The target is a DUF1653 domain-containing protein from the Terrabacteria group.

Target sequence: MREIEENKTYRHFKGNVYKVLFIGNDSEKTDENGNPVKVVIYKSNHDGKIWVRPYDNFISKVDKEKYPSAEQEYRFEMVD

Starting nanobody, numbered sequentially along the chain: QVQLVESGGGLVQAGGSLRLSCTASGRTSSILIMAWFRQAPGKERDRVSAILIDGKFTWYHDSVKGRFTISRDNAKNTVYLQMNSLKPEDTAVYYCAALAEDASSPFSVLYYWGQGTQVTVSS

Predicted structure:
């Protein structure tokens, strides 16, 4: 499937850009298979805030029922 | 500007353990991620492990999962790498690194590096 690259810039489908800082694991949460929950840690280029999101959500597609005019297929797409 | 000082390296027999320490000073509030890299002779520098500064999110290279543990002491600006079940292929210079906000541009990040500490695992 899609692979997310650290140190690359991604555009959210609403227009803001983010830098993926690192891909890691939650030290306190596990999935149904006993594996640590995988997360993406990223930094907003517009306000500098640090965000954490589950990897599966980060790589997911735009909900076109909610956002039918969205031009991007994926919620985050690499721009560099 | 961030300064990093490593300690804890040395010579150990295969199967043994070592604990590396890295203490940060200077603009430590700008640090977002602490990491350990290693470089063996004739090889490129590879990331071994990383931890988000809040301590809740970690990463491990597949070659060290289950054997190495990264942790952070919030009170001392110190990150540790506990290395268990050491193998000769773990022999390398280990570098502490910090990814921090640039003082002149808080939307930019850059790495700061320690001087490195030698780990040698004999068979």
């Amino acid at each position: 499937m899609r692979e997310i690259e650290e140190n690359k810039t991604y555009r959210h489908f609403k227009g803001n850009v983010y830098k993926v800082l690192f891909i890691g694991n939650d030290s306190e949460k596990t999935d149904e298979n006993g594996n640590p929950v995988k997360v993406v840690i990223y930094k907003s280029n517009h306000d500098g805030k640090i965000w954490v999101r589950p990897y599966d959500n980060f790589i997911s597609k735009v909900d076109k029922e909610k956002y039918p005019s969205a031009e991007q297929e994926y919620r985050f797409e690499m721009v560099d | 500007q961030v300064q990093l000082v490593e300690s804890g390296g040395g010579l150990v027999q295969a199967g043994g353990s070592l604990r590396l320490s890295c203490t940060a000073s200077g603009r430590t509030s700008s640090i977002l991620i602490m990491a350990w890299f290693r470089q063996a002779p004739g090889k490129e520098r590879d990331r071994v492990s990383a931890i988000l500064i809040d301590g809740k999110f970690t990463w491990y290279h597949d070659s060290v999962k289950g054997r190495f543990t990264i942790s952070r002491d919030n009170a001392k600006n110190t990150v540790y790498l506990q290395m268990n079940s050491l193998k000769p292929e773990d022999t390398a210079v280990y570098y502490c690194a910090a990814l921090a906000e640039d003082a002149s541009s808080p939307f930019s990040v850059l790495y700061y590096w320690g001087q490195g500490t030698q780990v040698t695992v004999s068979s």

All structures and outcomes here were computed rather than measured, so experiments might show different effects.

## Mutant 1

The nanobody mutations D54A, F107L and L110T were together predicted to be harmless but no help, and the starting sequence remained the working design. Binder positions 54 and 110 made no lasting target contact before or after. In CDR3, Phe107 had covered the target's Asn45, His46, Asp47 and Gly48, whereas the smaller leucine reached only Asn45 and His46. New salt bridges from binder Lys56 to target Asp26 and Glu28 may have compensated.

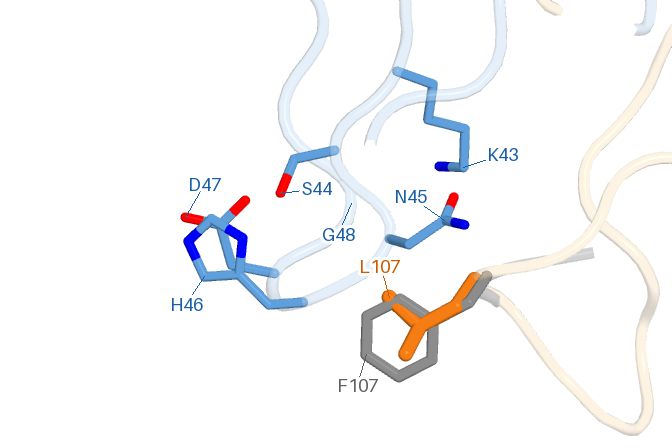
F107L beside target residues Lys43 to Gly48, with the old side chain gray, the new one orange and the target blue. Each close-up shows one of several predicted models, with close polar atoms joined by dashes; the discussion ignores those that don't recur across predictions.

## Mutant 2

I33Y with G55S was strongly disfavored by the calculation. Ile33 in CDR1 had rested against the target's hydrophobic Leu21 and Phe22, while Gly55 in CDR2 only grazed target Ser27. The mutant could not be placed reliably on the target. Tyrosine may have been too bulky, or the loop may have needed glycine's flexibility.

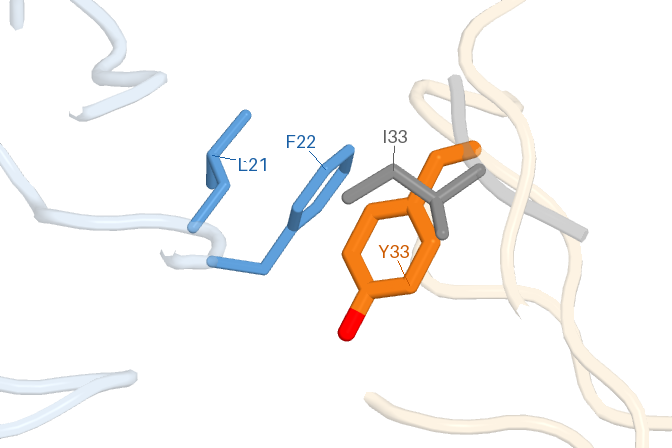
I33Y beside target Leu21 and Phe22.

## Mutant 3

F57Y was predicted to improve binding greatly, and this mutant became the working design. Like phenylalanine, the CDR2 tyrosine lay against the target's Asp26, Val39, Ile41 and Val52. Elsewhere, binder Glu101 added packing against target Lys43. A ring with a hydroxyl plausibly suited a hydrophobic patch with a polar edge, but no new hydrogen bond appeared, and the contacts did not explain so large a gain.

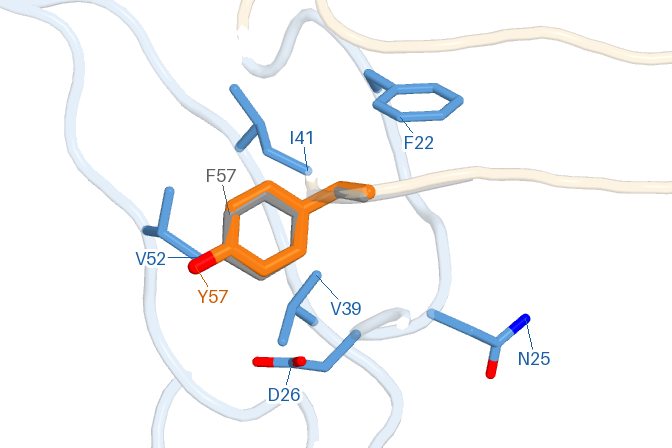
F57Y among target Phe22, Asn25, Asp26, Val39, Ile41 and Val52.

## Mutant 4

Combining L52D, K56A and Y57W in CDR2 made predicted binding much weaker. Leu52 had touched target Ile41, the backbone at Lys56 had hydrogen-bonded to target Ser27, and Tyr57 had covered the patch around target Val39. No dependable binding mode remained. A charge beside Ile41 and a larger ring at 57 were both plausible causes, and the mutations were not carried forward.

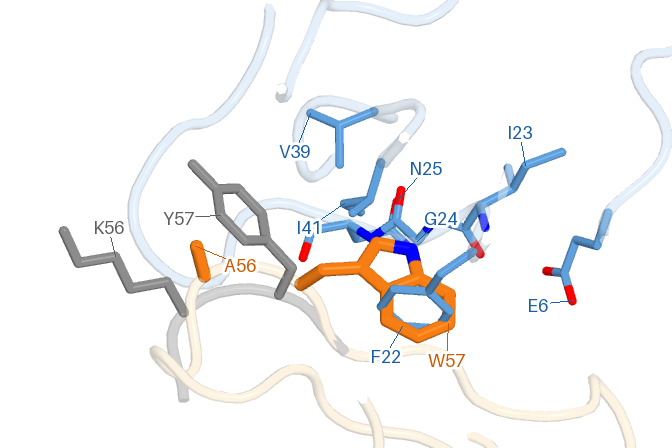
Y57W and K56A laid onto the earlier design's pose, near target Phe22 to Asn25, Val39 and Ile41.

## Mutant 5

L99W in CDR3 was predicted to be harmful. Leucine had met the target's Leu21, but tryptophan found no stable partner. Binder Glu101 also lost its salt bridge to target Lys43, and binder Phe107 left target His46 and Asp47. New contacts, from binder Phe107 to target Thr9 and binder Tyr111 to target Asn7, suggested that the large ring had shifted the loop.

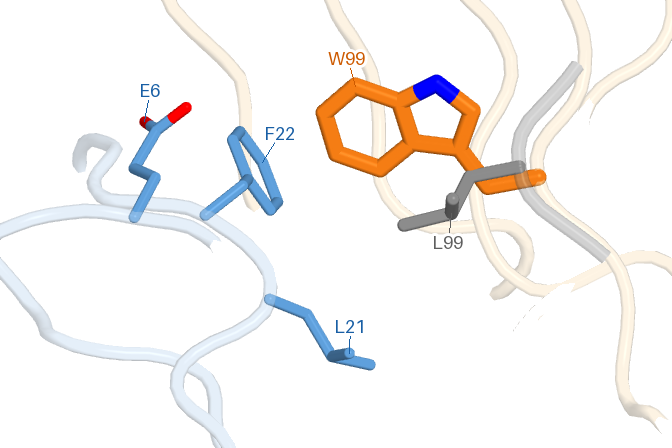
L99W near target Glu6, Leu21 and Phe22.

## Mutant 6

The pair L52P and L99W underperformed severely in silico. It replaced the leucines that touched target Ile41 and Leu21, respectively, and the complex could no longer be modelled with confidence. Since L99W alone had still given a defined interface, L52P probably added the further damage. Proline lacks leucine's reach and may also have distorted the CDR2 backbone.

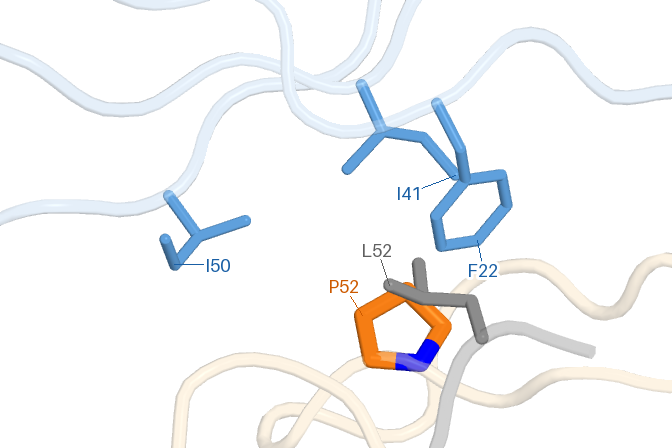
L52P near target Phe22, Ile41 and Ile50.

## Mutant 7

I33V left predicted binding about the same, so the working design kept isoleucine. Valine, shorter by one carbon, held on to the target's Phe22 but not Leu21, and binder Ala50 lost touch with target Phe22. A small, branched hydrophobic side chain apparently sufficed here.

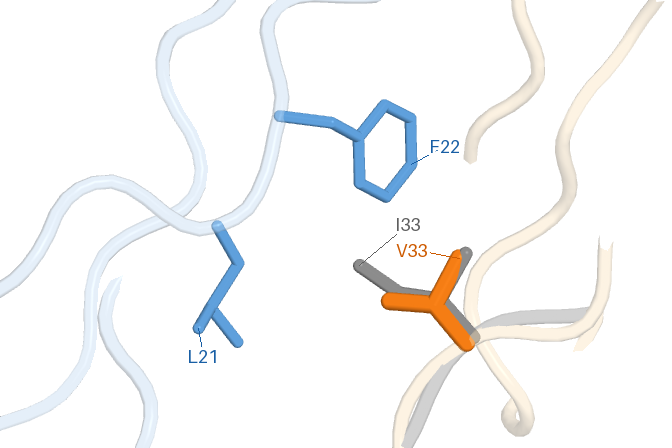
I33V beside target Leu21 and Phe22.

## Mutant 8

A50L, T58S and F107H were jointly predicted to impair binding severely. Binder Leu50 touched target Phe22, as alanine had, but Ser58 lost threonine's backbone hydrogen bond to target Asn25, and His107 kept only Asn45 of the target's loop. Binder Lys56 also lost its hydrogen bonds to target Ser27. The nanobody seemed to have shifted, and new contacts, including a hydrogen bond from binder Tyr57 to the backbone of target Asn25, did not offset the losses.

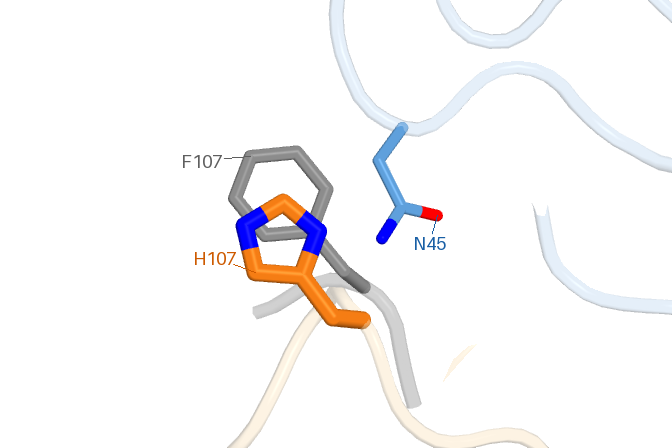
F107H near target Asn45, with the old binder laid onto the new pose.

## Mutant 9

The calculation heavily disfavored the combination of L52E, Y57N and F107R. Leu52 and Tyr57 had shared the target's Ile41, and Phe107 had covered its loop from Asn45 to Gly48. With charged or polar groups in all these places, no convincing complex emerged. Lost hydrophobic packing was a likely cause, though no single mutation could be blamed.

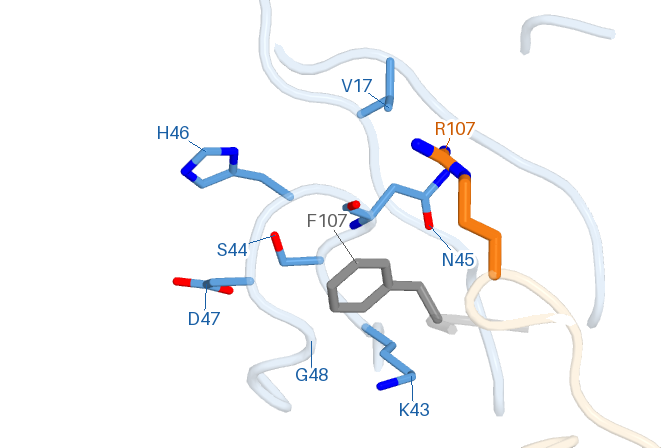
F107R laid onto the earlier design's pose, near target Val17 and Lys43 to Gly48.

## Mutant 10

The mutant carrying L32D, K56P and L110V outperformed the working design in silico and replaced it. In CDR1, Leu32 had leaned on the target's Lys43 and Ile50; aspartate kept the Ile50 contact and formed a salt bridge with the lysine. Pro56 preserved the backbone hydrogen bonds to target Ser27 and added contact with target Glu28, while position 110 stayed off the interface.

Binder Leu52 also reached target Ile50 and binder Trp59 reached target Gly24, although binder Ala50 left target Phe22. Charge pairing and a stiffer CDR2 could both have contributed.

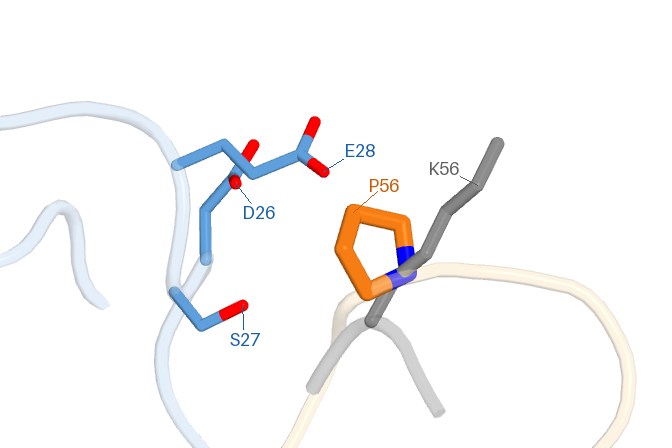
K56P beside target Asp26, Ser27 and Glu28.

## Mutant 11

With D32Q and F107Y, predicted binding was weaker. Gln32 still touched target Ile50 but offered target Lys43 a neutral hydrogen bond in place of the salt bridge, and binder Glu101 stopped packing against that lysine. Tyr107 met the target's His46, Asp47 and Gly48 just as phenylalanine had, which made the lost charge the likelier cause.

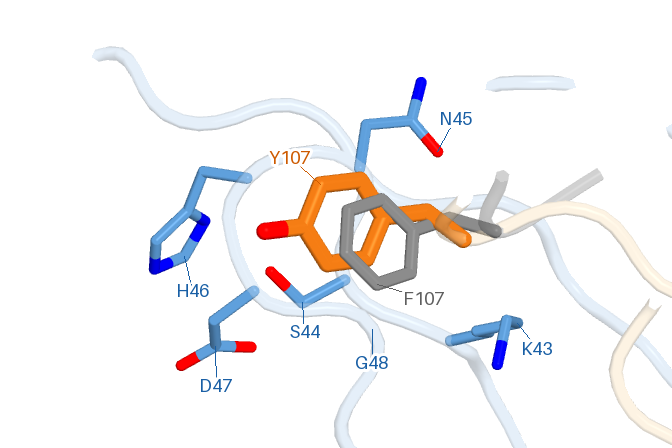
F107Y beside target residues Lys43 to Gly48.

## Mutant 12

I33V together with D102S was predicted to be helpful, giving a new working design. This time valine kept isoleucine's contacts with both Leu21 and Phe22 of the target. Position 102 in CDR3 had no persistent target contact as either residue, so the contacts did not explain the gain. The earlier neutral result for I33V hinted at a role for D102S, but the background had changed since then.

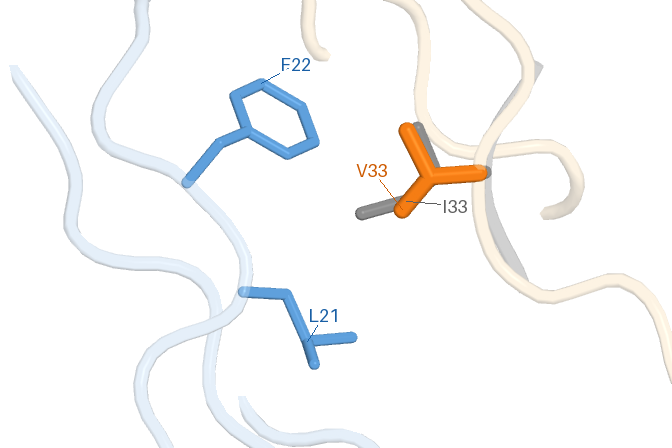
I33V beside target Leu21 and Phe22.

## Mutant 13

Y57F plus L99V was disfavored by the calculation. Phe57 retained the target's Asp26, Ile41 and Val52 but lost Val39, and the shorter Val99 no longer reached target Leu21. Both mutations trimmed side chains that had been in contact, and the result agreed with the earlier preference for tyrosine at 57, without isolating it.

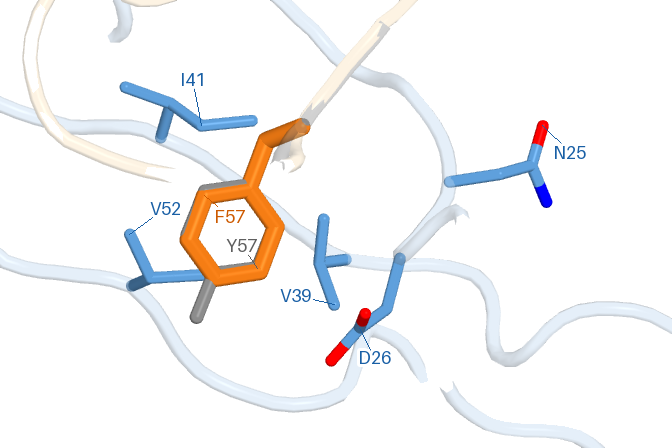
Y57F among target Asn25, Asp26, Val39, Ile41 and Val52.

## Mutant 14

On its own, F107Y was predicted to be harmless, with no gain either, and the working design kept phenylalanine. Either ring covered the target's loop from Asn45 to Gly48, so the hydroxyl seemed to matter little. This supported D32Q as the source of the decline in mutant 11.

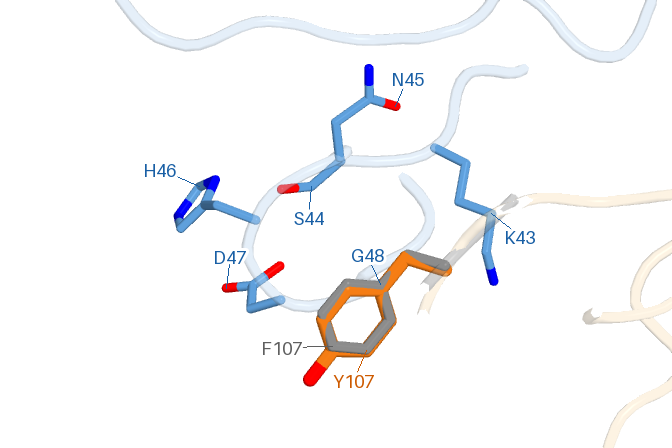
F107Y beside target residues Lys43 to Gly48.

## Mutant 15

Predicted binding was far weaker with A50L, L52F and Y57N, all in CDR2. Binder Ala50 had been out of contact, but Leu52 had nestled among the target's Phe22, Ile41 and Ile50, and Tyr57 had covered the neighboring patch. The mutant had no trustworthy placement. Extra bulk at 50 and 52 may have crowded the site, while asparagine could hardly replace an aromatic face.

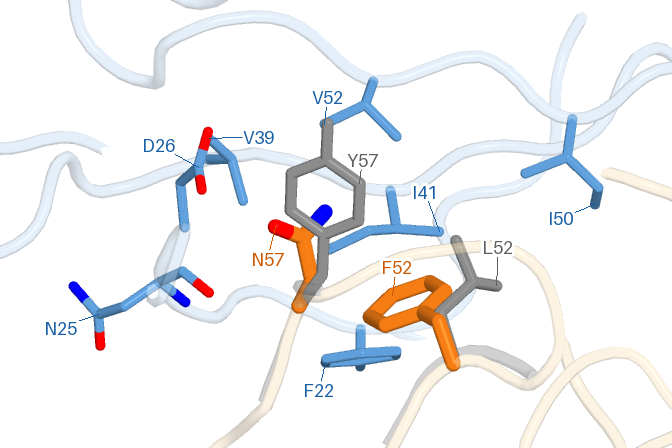
L52F and Y57N laid onto the earlier design's pose, near target Phe22, Val39, Ile41, Ile50 and Val52.

## Mutant 16

L52E, Y57I and L99I together underperformed by a wide margin in silico. The original residues had covered much of the target's hydrophobic surface, including Leu21, Phe22, Val39 and Ile41, and without them the binding mode was uncertain. Burying glutamate there would be costly, and the isoleucines, though hydrophobic, differed in shape from what they replaced.

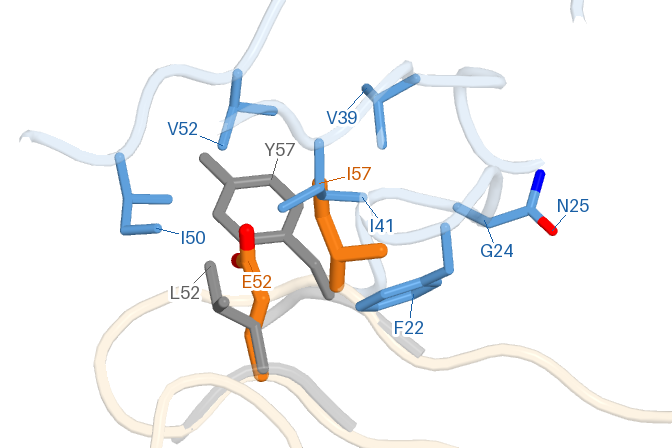
Y57I and L52E laid onto the earlier design's pose, near target Phe22, Val39, Ile41, Ile50 and Val52.

## Mutant 17

D32S, P56R and F107N were predicted to be very harmful as a set. Ser32 gave up the salt bridge to target Lys43, and Asn107 only brushed the loop that phenylalanine had covered. Binder Val33 left target Leu21, and binder Glu101 lost its packing against target Lys43. Arg56 kept the backbone bonds to target Ser27 and formed salt bridges with target Asp26 and Glu28, but came close to the positively charged target Lys29. Its new ion pairs apparently could not repay the losses.

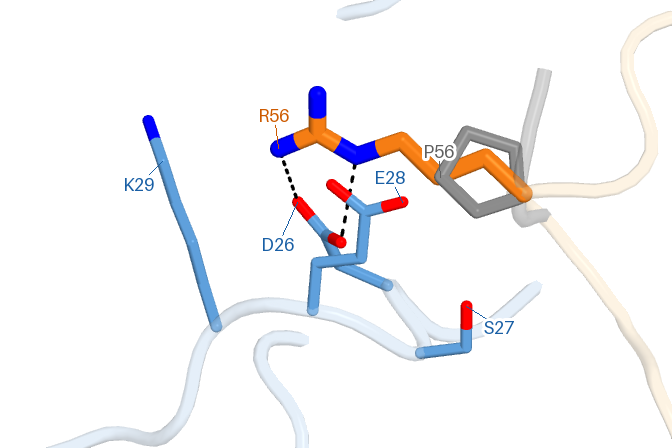
P56R beside target Asp26, Ser27, Glu28 and Lys29.

## Mutant 18

The CDR3 mutations S105N, F107L and V109L were predicted to impair binding. Position 105 stayed clear of the target. Leu107 merely skimmed target Asn45, and Leu109 traded valine's contact with target Lys43 for glancing ones with Lys19, Leu21 and Lys43. Binder Leu99 and Glu101 lost their packing against target Leu21 and Lys43, respectively. F107L had been tolerated in mutant 1, so the loosening may have depended on the accompanying mutations or the changed background.

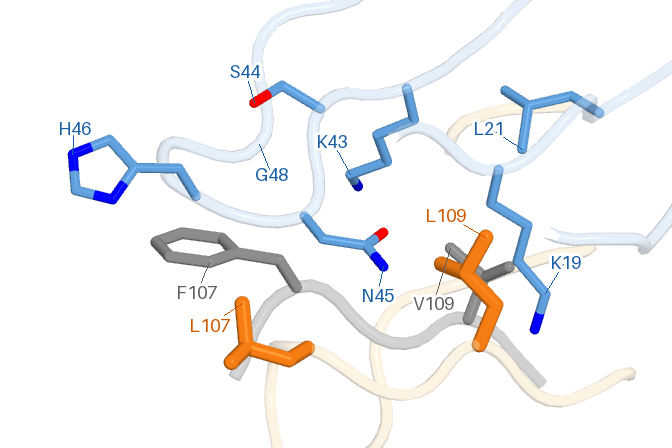
F107L and V109L near target Lys19, Leu21, Lys43, Asn45 and His46.

## Mutant 19

The calculation strongly disfavored D32T combined with Y57W and F107W. Threonine removed the charge that had paired with target Lys43, while the tryptophans enlarged the rings facing the target's Val39 patch and His46 loop. No reliable complex was found, so lost charge and excess bulk could not be told apart.

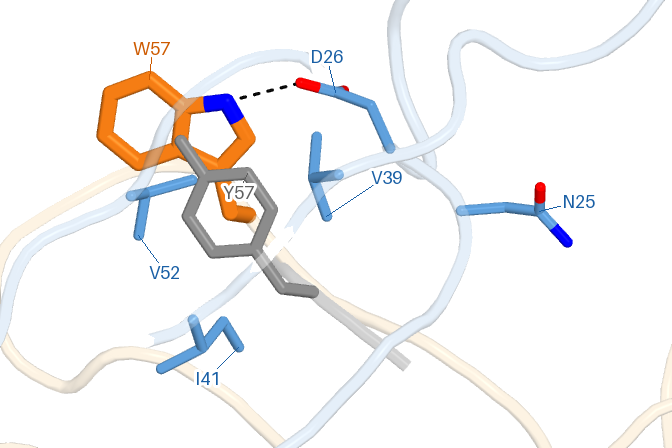
Y57W among target Asn25, Asp26, Val39, Ile41 and Val52.

## The resulting design

The best design overall was mutant 12, which carried L32D, I33V, K56P, F57Y, D102S and L110V. Its interface was modelled with confidence, and its predicted binding was far stronger than that of the starting nanobody.

Final sequence: QVQLVESGGGLVQAGGSLRLSCTASGRTSSIDVMAWFRQAPGKERDRVSAILIDGPYTWYHDSVKGRFTISRDNAKNTVYLQMNSLKPEDTAVYYCAALAESASSPFSVVYYWGQGTQVTVSS

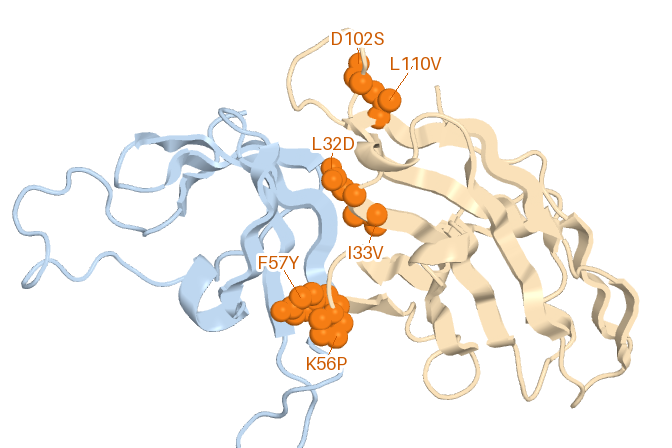
The whole final complex, with the target pale blue, the binder pale orange and side chains that differ from the start as orange spheres.

## What this target wants

The predictions favored closely fitted hydrophobic side chains over the target's strands. Tyrosine at binder position 57, against target Asp26, Val39, Ile41 and Val52, was the clearest preference. The binder's Leu52 met target Phe22, Ile41 and Ile50, its Leu99 met target Leu21, and valine or isoleucine at 33 served target Leu21 and Phe22. Binder Trp59 also lay on target Phe22 but was never varied.

Around this core, the calculations favored acidic residues at binder positions 32 and 101 to pair with target Lys43, with binder Val109 alongside, and phenylalanine or tyrosine at 107 over the target's Asn45 to Gly48 loop. The backbone at binder Pro56 and Thr58 bonded to target Ser27 and Asn25, and framework Arg47 paired with target Glu6.

The predictions argued against tryptophan at 99, losing the charge at 32, replacing Leu52 or Tyr57, and putting histidine, asparagine or arginine at 107. Most of these changes came in combinations, so their individual costs remained uncertain. Overall, the models favored keeping the hydrophobic fit and backbone hydrogen bonds intact while matching charges at their edge.